# Side-chain changes in a minibinder for a ubiquitin-like domain

The target was a ubiquitin-like domain-containing protein from Percomorphaceae.

Target sequence: MDITISLLKGEPHILRVHPHDTVGSLKILIQQKLGIACETQKLVFVNGSSTTLNNDSATLESYSLRSGAKLSLLVTPVTPVAPIQVFFQNDKGVNTTYDIKPDETVSHFKSRVEAREGVAVSQQRLLHEGKEMNEGKLSNYKIRANSTIFQTLRLRGG

Starting minibinder: SPPYSAREVLAELPSEEARLSFRYLLRREGMMALAALLDSPDALVRYVRENASETVEEYRRAQ

Predicted structure:
């Protein structure tokens, strides 16, 4: 049977498949034909209601796909990555760890520090490699696995 | 019905380019598909803003 893969960018593609093929095998075929990694593919079928093809072991016929069906494909910008562990040294020299995601913001991380350590976000001065972190993503400050973040308290503005 | 509306998305798109981009995607895919692919109105707004120039170029080519 022929199905149409509609990307949010560019032209649609027609793929020849079998009803007994699995969603996983379809994702492999999309990778082979279009160069899109299987783990970045999100596929949705709309037929009165929307259905995400999220069971890679299920057959295409189990999702009621027939010849002429249109699937909408989103390529996710990043493969899901496990949180990385970083070390945190507070202003009293006590060491702890945090599991962070590379795209976590400094603001969000300071909120986690407040919840755990009791230091108000406004009083936190966080340093990595001598650079104060105030805004943006932790990864913007070269934070990676086993980095150490140092906390000082802001005693005066300058 | 979709978990969020096209109206919610349009309200957050400030430029004519972004709104044109979204209307083209809406015509192509429908709101059910877009809302299923992009889990929140903020996610869809972000996608549209990041891809607006390319999407508008496709729209003009399809005319």
């Amino acid at each position: 049977m022929d199905i149409t893969i509609s990307l949010l960018k560019g032209e649609p593609h027609i793929l020849r498949v079998h009803p007994h093929d699995t969603v996983g095998s379809l994702k492999i075929l999309i990778q082979q034909k279009l160069g899109i990694a299987c783990e970045t593919q999100k596929l949705v079928f709309v037929n009165g209601s929307s259905t995400t093809l999220n069971n890679d072991s299920a057959t295409l016929e189990s999702y009621s796909l027939r010849s002429g069906a249109k699937l909408s494909l989103l390529v996710t910008p990043v493969t899901p990555v496990a949180p990385i562990q970083v070390f945190f040294q507070n202003d009293k020299g006590v060491n702890t760890t945090y599991d962070i995601k590379p795209d976590e913001t400094v603001s969000h991380f300071k909120s986690r520090v407040e919840a755990r350590e009791g230091v108000a976000v406004s009083q936190q001065r966080l340093l990595h490699e001598g650079k104060e972190m105030n805004e943006g993503k932790l990864s913007n400050y070269k934070i990676r696995a086993n980095s150490t973040i140092f906390q000082t308290l802001r005693l005066r503005g300058g | 019905s979709p978990p969020y509306s096209a109206r919610e998305v349009l309200a957050e798109l400030p430029s004519e380019e972004a709104r044109l981009s979204f209307r083209y995607l809406l015509r192509r895919e429908g709101m059910m598909a877009l809302a299923a692919l992009l889990d929140s109105p903020d996610a869809l707004v972000r996608y549209v803003r990041e891809n607006a120039s390319e999407t508008v170029e496709e729209y003009r080519r399809a005319q």

All structures here were computed rather than measured, so every effect on binding should be read as a prediction.

## Step 1: L37V+E54G

Given L37V+E54G, the binder was predicted to bind far worse than its parent, the starting design. In the parent, binder Leu37 lay against target Leu8, Lys42, Val44, Ser72 and Leu74, while binder Glu54 formed a salt bridge with target Lys9. The variant had no reliable bound structure. Valine may have been too short for that largely nonpolar patch, and glycine both removed a charge and tends to loosen a helix. Either could have been responsible.

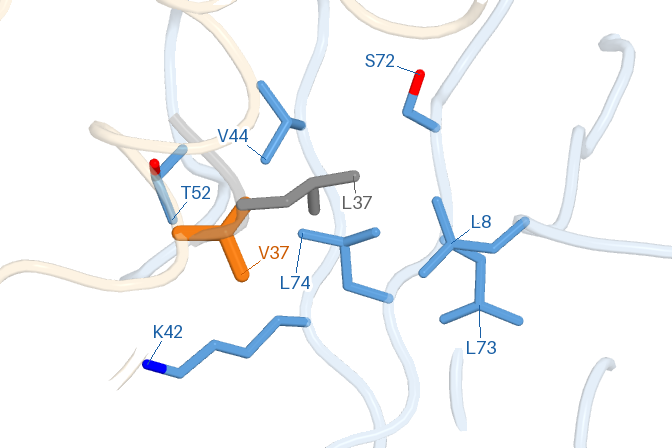
L37V near target Leu8, Lys42, Val44, Ser72 and Leu74, with the old side chain gray, the new one orange and target residues blue, as in all the close-ups. These views use one predicted model apiece and draw its polar contacts as dashes; some don't hold up in repeat predictions, and the text doesn't count them.

## Step 2: E29N+M32E

With E29N+M32E, predicted binding fell sharply. Binder Glu29, in helix 2, had hydrogen-bonded to target Ser6 and Ser72, touched Leu8 and paired with Lys70. Binder Met32, in helix 3, had rested on target Val46, Ser49 and Ser50. The variant could not be placed with confidence. A carboxylate beside Val46 was plausibly costly, but the shorter reach of asparagine might also have mattered.

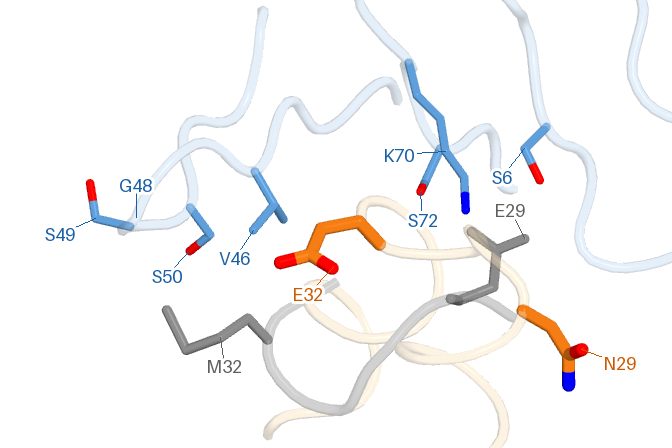
E29N+M32E laid onto the parent's pose, near target Ser6, Val46, Ser49, Ser50, Lys70 and Ser72.

## Step 3: L34I+E58R

In the model, L34I+E58R made the binder much less sticky toward the target. Binder Leu34 had only grazed target Leu8, whereas binder Glu58, in helix 4, had lain against target Gly10 and hydrogen-bonded to its backbone. No dependable pose emerged. Arginine may have been unwelcome near target Lys9, or the beta-branched isoleucine may have disturbed helix 3.

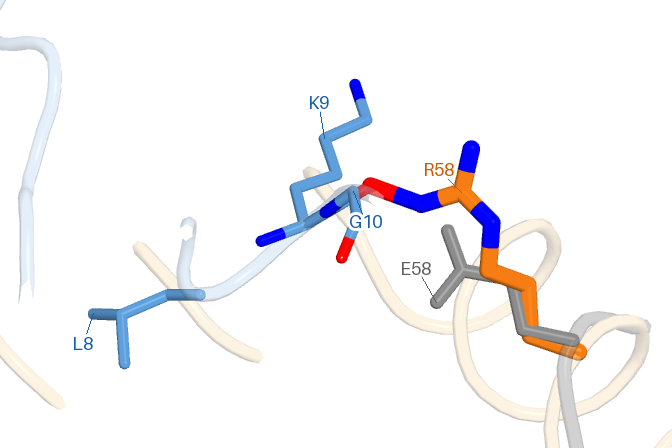
E58R beside target Leu8, Lys9 and Gly10.

## Step 4: N51E+E58Q

Checked in silico, N51E+E58Q looked like a wash. On binder helix 4, Glu51 replaced the hydrogen bond from Asn51 to target Lys9 with a salt bridge and kept the packing. Binder Gln58 still touched target Gly10 but lacked the backbone hydrogen bond. A gain may have offset a loss, or neither may have mattered much. The parent was retained.

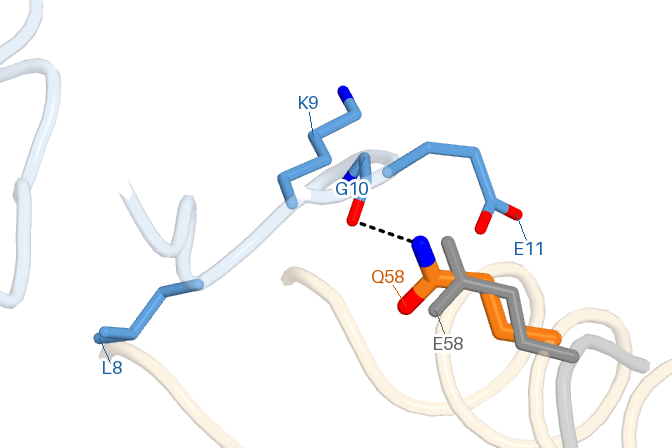
E58Q beside target Leu8, Lys9, Gly10 and Glu11.

## Step 5: E29K

A binder given E29K was expected to bind worse. Its Lys29 hydrogen-bonded to target Ser6 and the backbone of Ser6 and Leu7, and packed on Ser6 and Leu8, but the links to Ser72 and Lys70 were gone. Binder Arg28 also lost its hydrogen bonds to target Leu7 and Lys70, and binder Leu37 stopped packing on target Lys42. A positive charge near both binder Arg28 and target Lys70 probably cost more than the new bonds repaid.

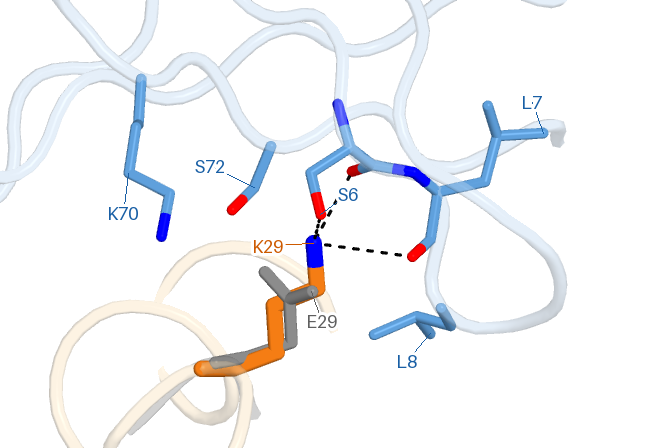
E29K among target Ser6, Leu7, Leu8, Lys70 and Ser72.

## Step 6: E29L+E54Q

Under E29L+E54Q, predicted binding stayed about where it was. Binder Leu29 packed on target Ser6 and Leu8 without any of the glutamate's polar bonds. Binder Gln54 met target Lys9 through packing and a hydrogen bond instead of a salt bridge. Elsewhere, binder Leu37 traded target Leu8 and Lys42 for Leu73, and binder Arg28 released target Lys70. Neither salt bridge seemed essential when a suitable neutral side chain stood in. The parent stayed the same.

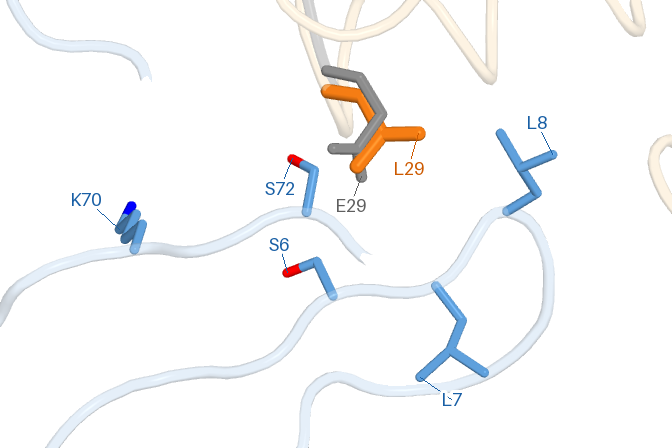
E29L among target Ser6, Leu7, Leu8, Lys70 and Ser72.

## Step 7: E29H+L38F

As modelled, E29H+L38F rendered the binder stickier. Binder His29 gave up the salt bridge to target Lys70, but packed on Ser6 and Leu8 and hydrogen-bonded to Ser72 and the Leu7 backbone. In the loop after helix 3, binder Leu38 had reached only target Leu74, whereas Phe38 covered Leu8 too, although binder Leu37 lost its own contact with Leu8.

Histidine combines a flat packing surface with polar nitrogens, and phenylalanine offers a broad nonpolar face. Both appeared to suit their surroundings, but their contributions were not separated. This variant became the parent.

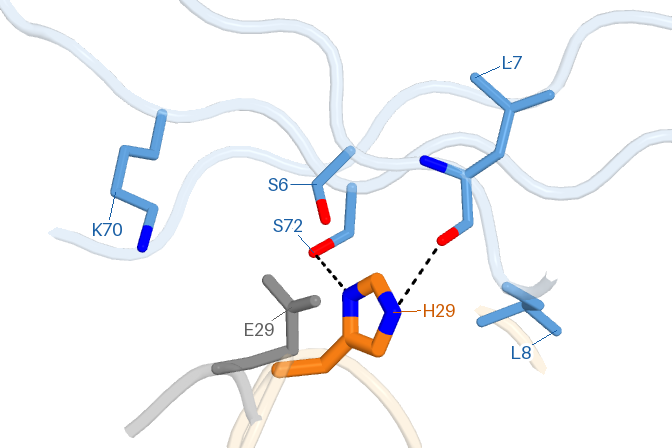
E29H among target Ser6, Leu7, Leu8, Lys70 and Ser72.

## Step 8: R28L+L37I

Evaluated computationally, R28L+L37I looked like a major downgrade. In the parent, binder Arg28 hydrogen-bonded to the backbone of target Leu7, Leu8 and Gly10, which a leucine side chain cannot do. Isoleucine at binder position 37 kept leucine's size but branched closer to the backbone, perhaps fitting poorly against target Val44 and Leu74. With no trustworthy pose for the variant, the cause remained open.

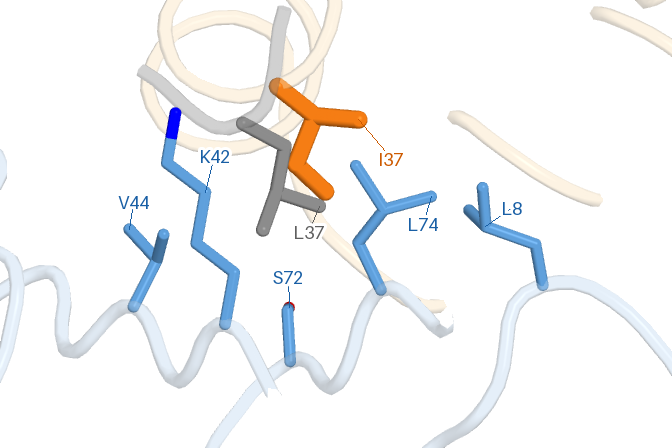
L37I near target Leu8, Lys42, Val44, Ser72 and Leu74.

## Step 9: L37M

With L37M alone, the binder was predicted to bind worse. Its Met37 kept the backbone hydrogen bond to target Lys42 and the packing on Val44, Ser72 and Leu74. It reached Leu8 but no longer packed on Lys42. So similar a set of contacts did not clearly explain the decline, though leucine's compact, forked shape may have fitted better than a flexible chain.

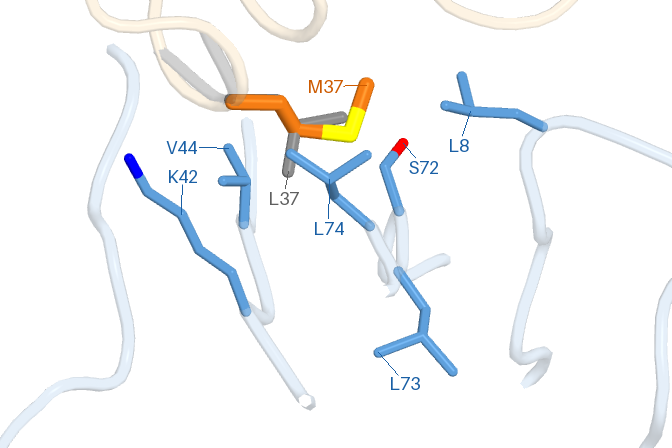
L37M near target Leu8, Lys42, Val44, Ser72, Leu73 and Leu74.

## Step 10: A33M

For A33M, computed binding dropped steeply. Binder Ala33, in helix 3, had only brushed target Val44, Val46 and Ser72, and Met33 packed on Val46 and Ser72. However, binder Arg28 lost its hydrogen bonds to the backbone of target Leu7 and Leu8, and binder His29 stopped packing on target Ser6. New contacts from binder His29 and Leu37 to target Leu8 did not compensate. The larger side chain probably wedged helix 2 out of position, suggesting that a lightly touching alanine need not mark room to grow.

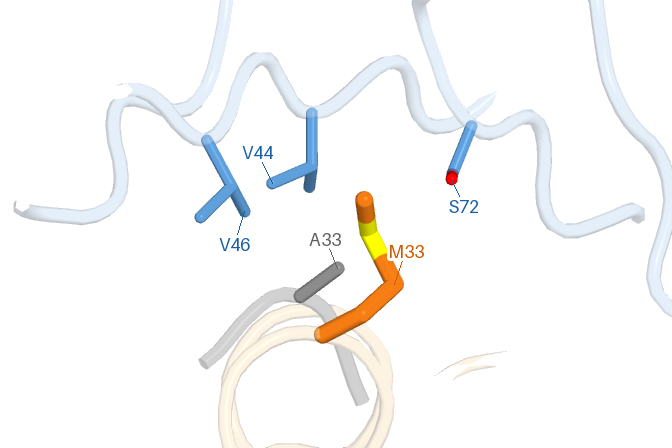
A33M facing target Val44, Val46 and Ser72.

## Step 11: D42E+T55I

In the model, D42E+T55I made the binder stickier toward the target. Both positions lay in helix 4, and neither had held a steady target contact. Binder Glu42 still had none, but Ile55 packed on target Lys9, whose long hydrocarbon stem can support a nonpolar partner. Binder Tyr47 also picked up packing on target Leu74, as did binder Glu58 on target Gly10. Ile55 offered the more direct explanation, although glutamate also favors helices more than aspartate does. Both mutations entered the new parent.

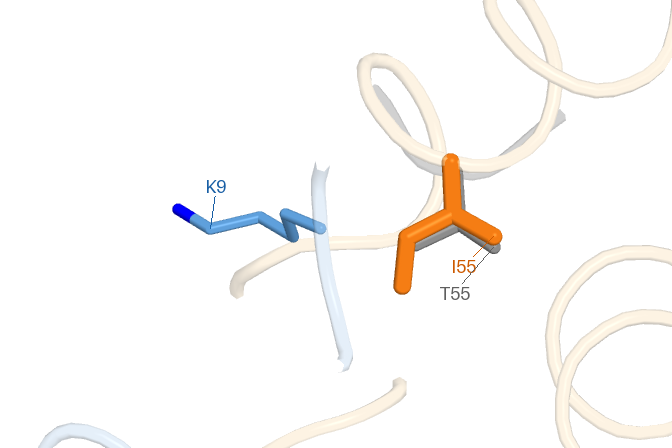
T55I beside target Lys9.

## Step 12: L37Y

Checked in silico, L37Y looked like a severe downgrade. Binder Leu37 had been seated against target Lys42, Val44 and Leu74, with its backbone hydrogen-bonded to Lys42. With tyrosine, no convincing complex was found. The rigid ring and its hydroxyl were probably too much for the site, consistent with a requirement for shape as well as nonpolar character.

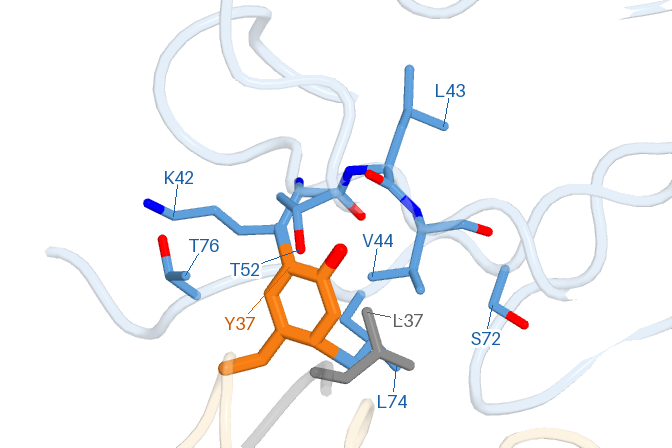
L37Y near target Lys42, Val44, Ser72 and Leu74.

## Step 13: E58N

Given E58N, the binder was expected to bind about as well as its parent. The shorter Asn58 only skimmed target Lys9 and Gly10, losing the glutamate's packing and hydrogen bond at Gly10. Binder Arg28 also dropped a hydrogen bond to target Ser6. As in step 4, the Gly10 bond from position 58 appeared dispensable. The parent kept Glu58.

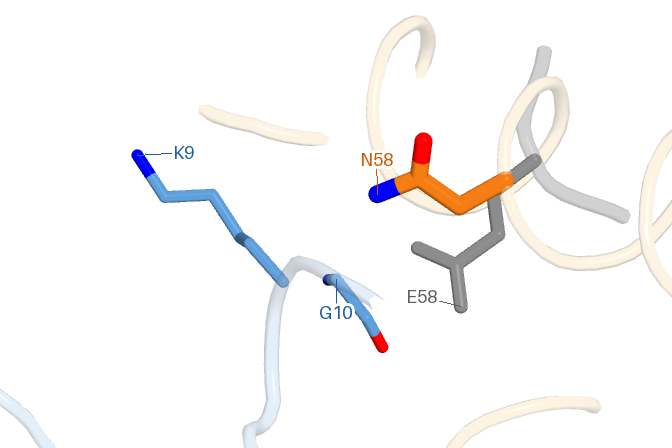
E58N beside target Lys9 and Gly10.

## Step 14: L34Q+N51A

With L34Q+N51A, predicted binding went far down. Binder Gln34 lacked even the leucine's faint contact with target Leu8. Binder Ala51 still packed on target Lys9 but could not hydrogen-bond to it, and binder Arg28 lost its bond to target Ser6. These modest changes hardly accounted for so large a fall. Both steps that altered Leu34 fared badly, hinting that it supported the binder's own fold, but neither isolated it.

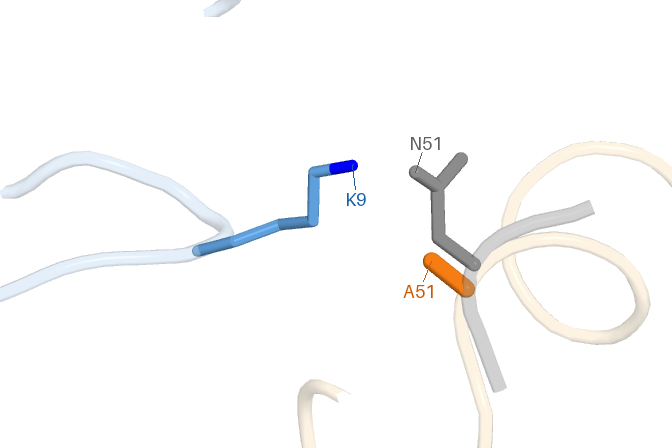
N51A beside target Lys9.

## Step 15: L25K+I55V

As modelled, L25K+I55V left the binder less sticky. In helix 2, binder Lys25 packed on target Leu8 as the leucine had. The smaller Val55 lost steady contact with target Lys9, and binder Asn51 stopped packing there too. Binder Glu58 came close to the like-charged target Glu11, while binder Arg28 lost its bond to target Ser6. The result fitted a useful role for Ile55, though the added charge at position 25 may have contributed.

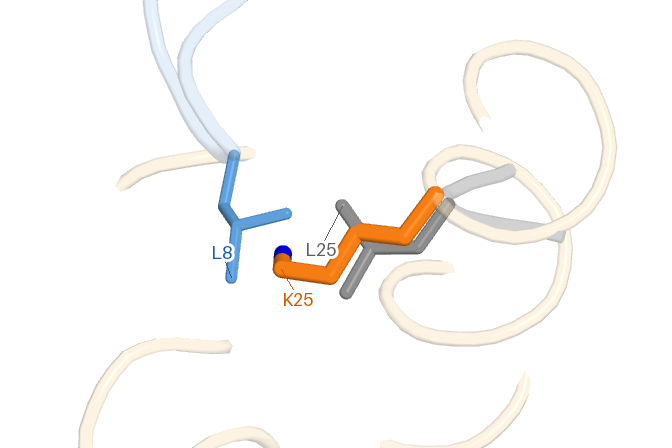
L25K beside target Leu8.

## Step 16: L25N

Evaluated computationally, L25N looked like an upgrade. Binder Asn25 preserved the packing on target Leu8 and added a hydrogen bond to its backbone, which neither leucine nor lysine had made. Binder His29 gained packing on target Leu7, while binder Arg28 lost its bond to target Ser6. A short amide seemed well placed to satisfy the backbone of this target loop. The mutation was kept.

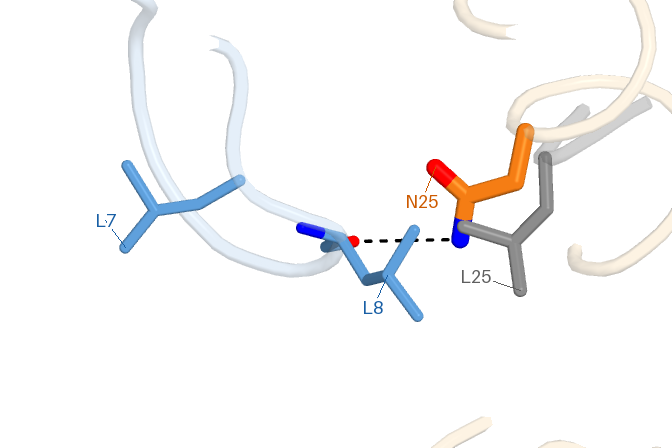
L25N beside target Leu7 and Leu8.

## The resulting design

The best design came from step 16 and carried L25N+E29H+L38F+D42E+T55I. It was predicted to bind far better than the starting design, with a confidently modelled interface.

Final sequence: SPPYSAREVLAELPSEEARLSFRYNLRRHGMMALAALFDSPEALVRYVRENASEIVEEYRRAQ

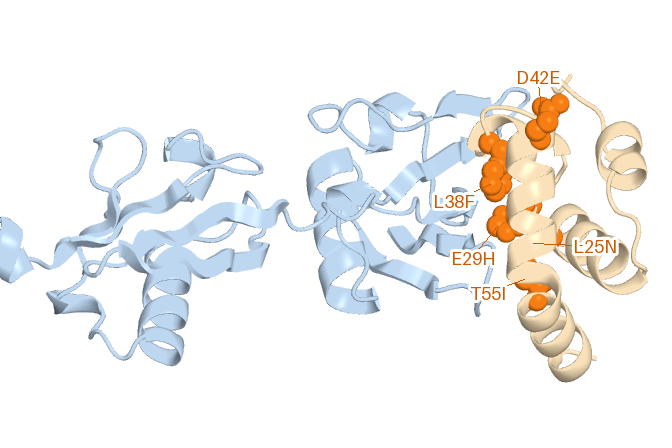
The whole final complex, with the target pale blue, the binder pale orange and side chains that differ from the start as orange spheres.

## What this target wants from a binder

The predictions favored nonpolar cover for target Leu8, Val44, Val46 and Leu74, supplied by binder Met32, Ala36, Leu37, Phe38 and Tyr47. Position 37 was best served by leucine, and position 33 by the small alanine. Beside this patch, target Lys42 met the backbone of binder Ala36 and Leu37 and the carboxylate of Asp39.

Along target Ser6 to Gly10, the models favored side chains that hydrogen-bond to backbone: a short amide at binder position 25, arginine at 28 and histidine at 29, the last introduced together with Phe38. Target Lys9 was best matched by polar or acidic partners at binder positions 51 and 54 and isoleucine at 55 against its stem. Position 58 tolerated neutral amides.

The predictions argued against methionine or tyrosine at binder position 37, added bulk at 33 and lysine at 29. More tentatively, because these mutations came only in pairs, they also disfavored beta-branching at 37, an acid at 32, arginine at 58, a smaller side chain at 55, and replacing Arg28 or Leu34.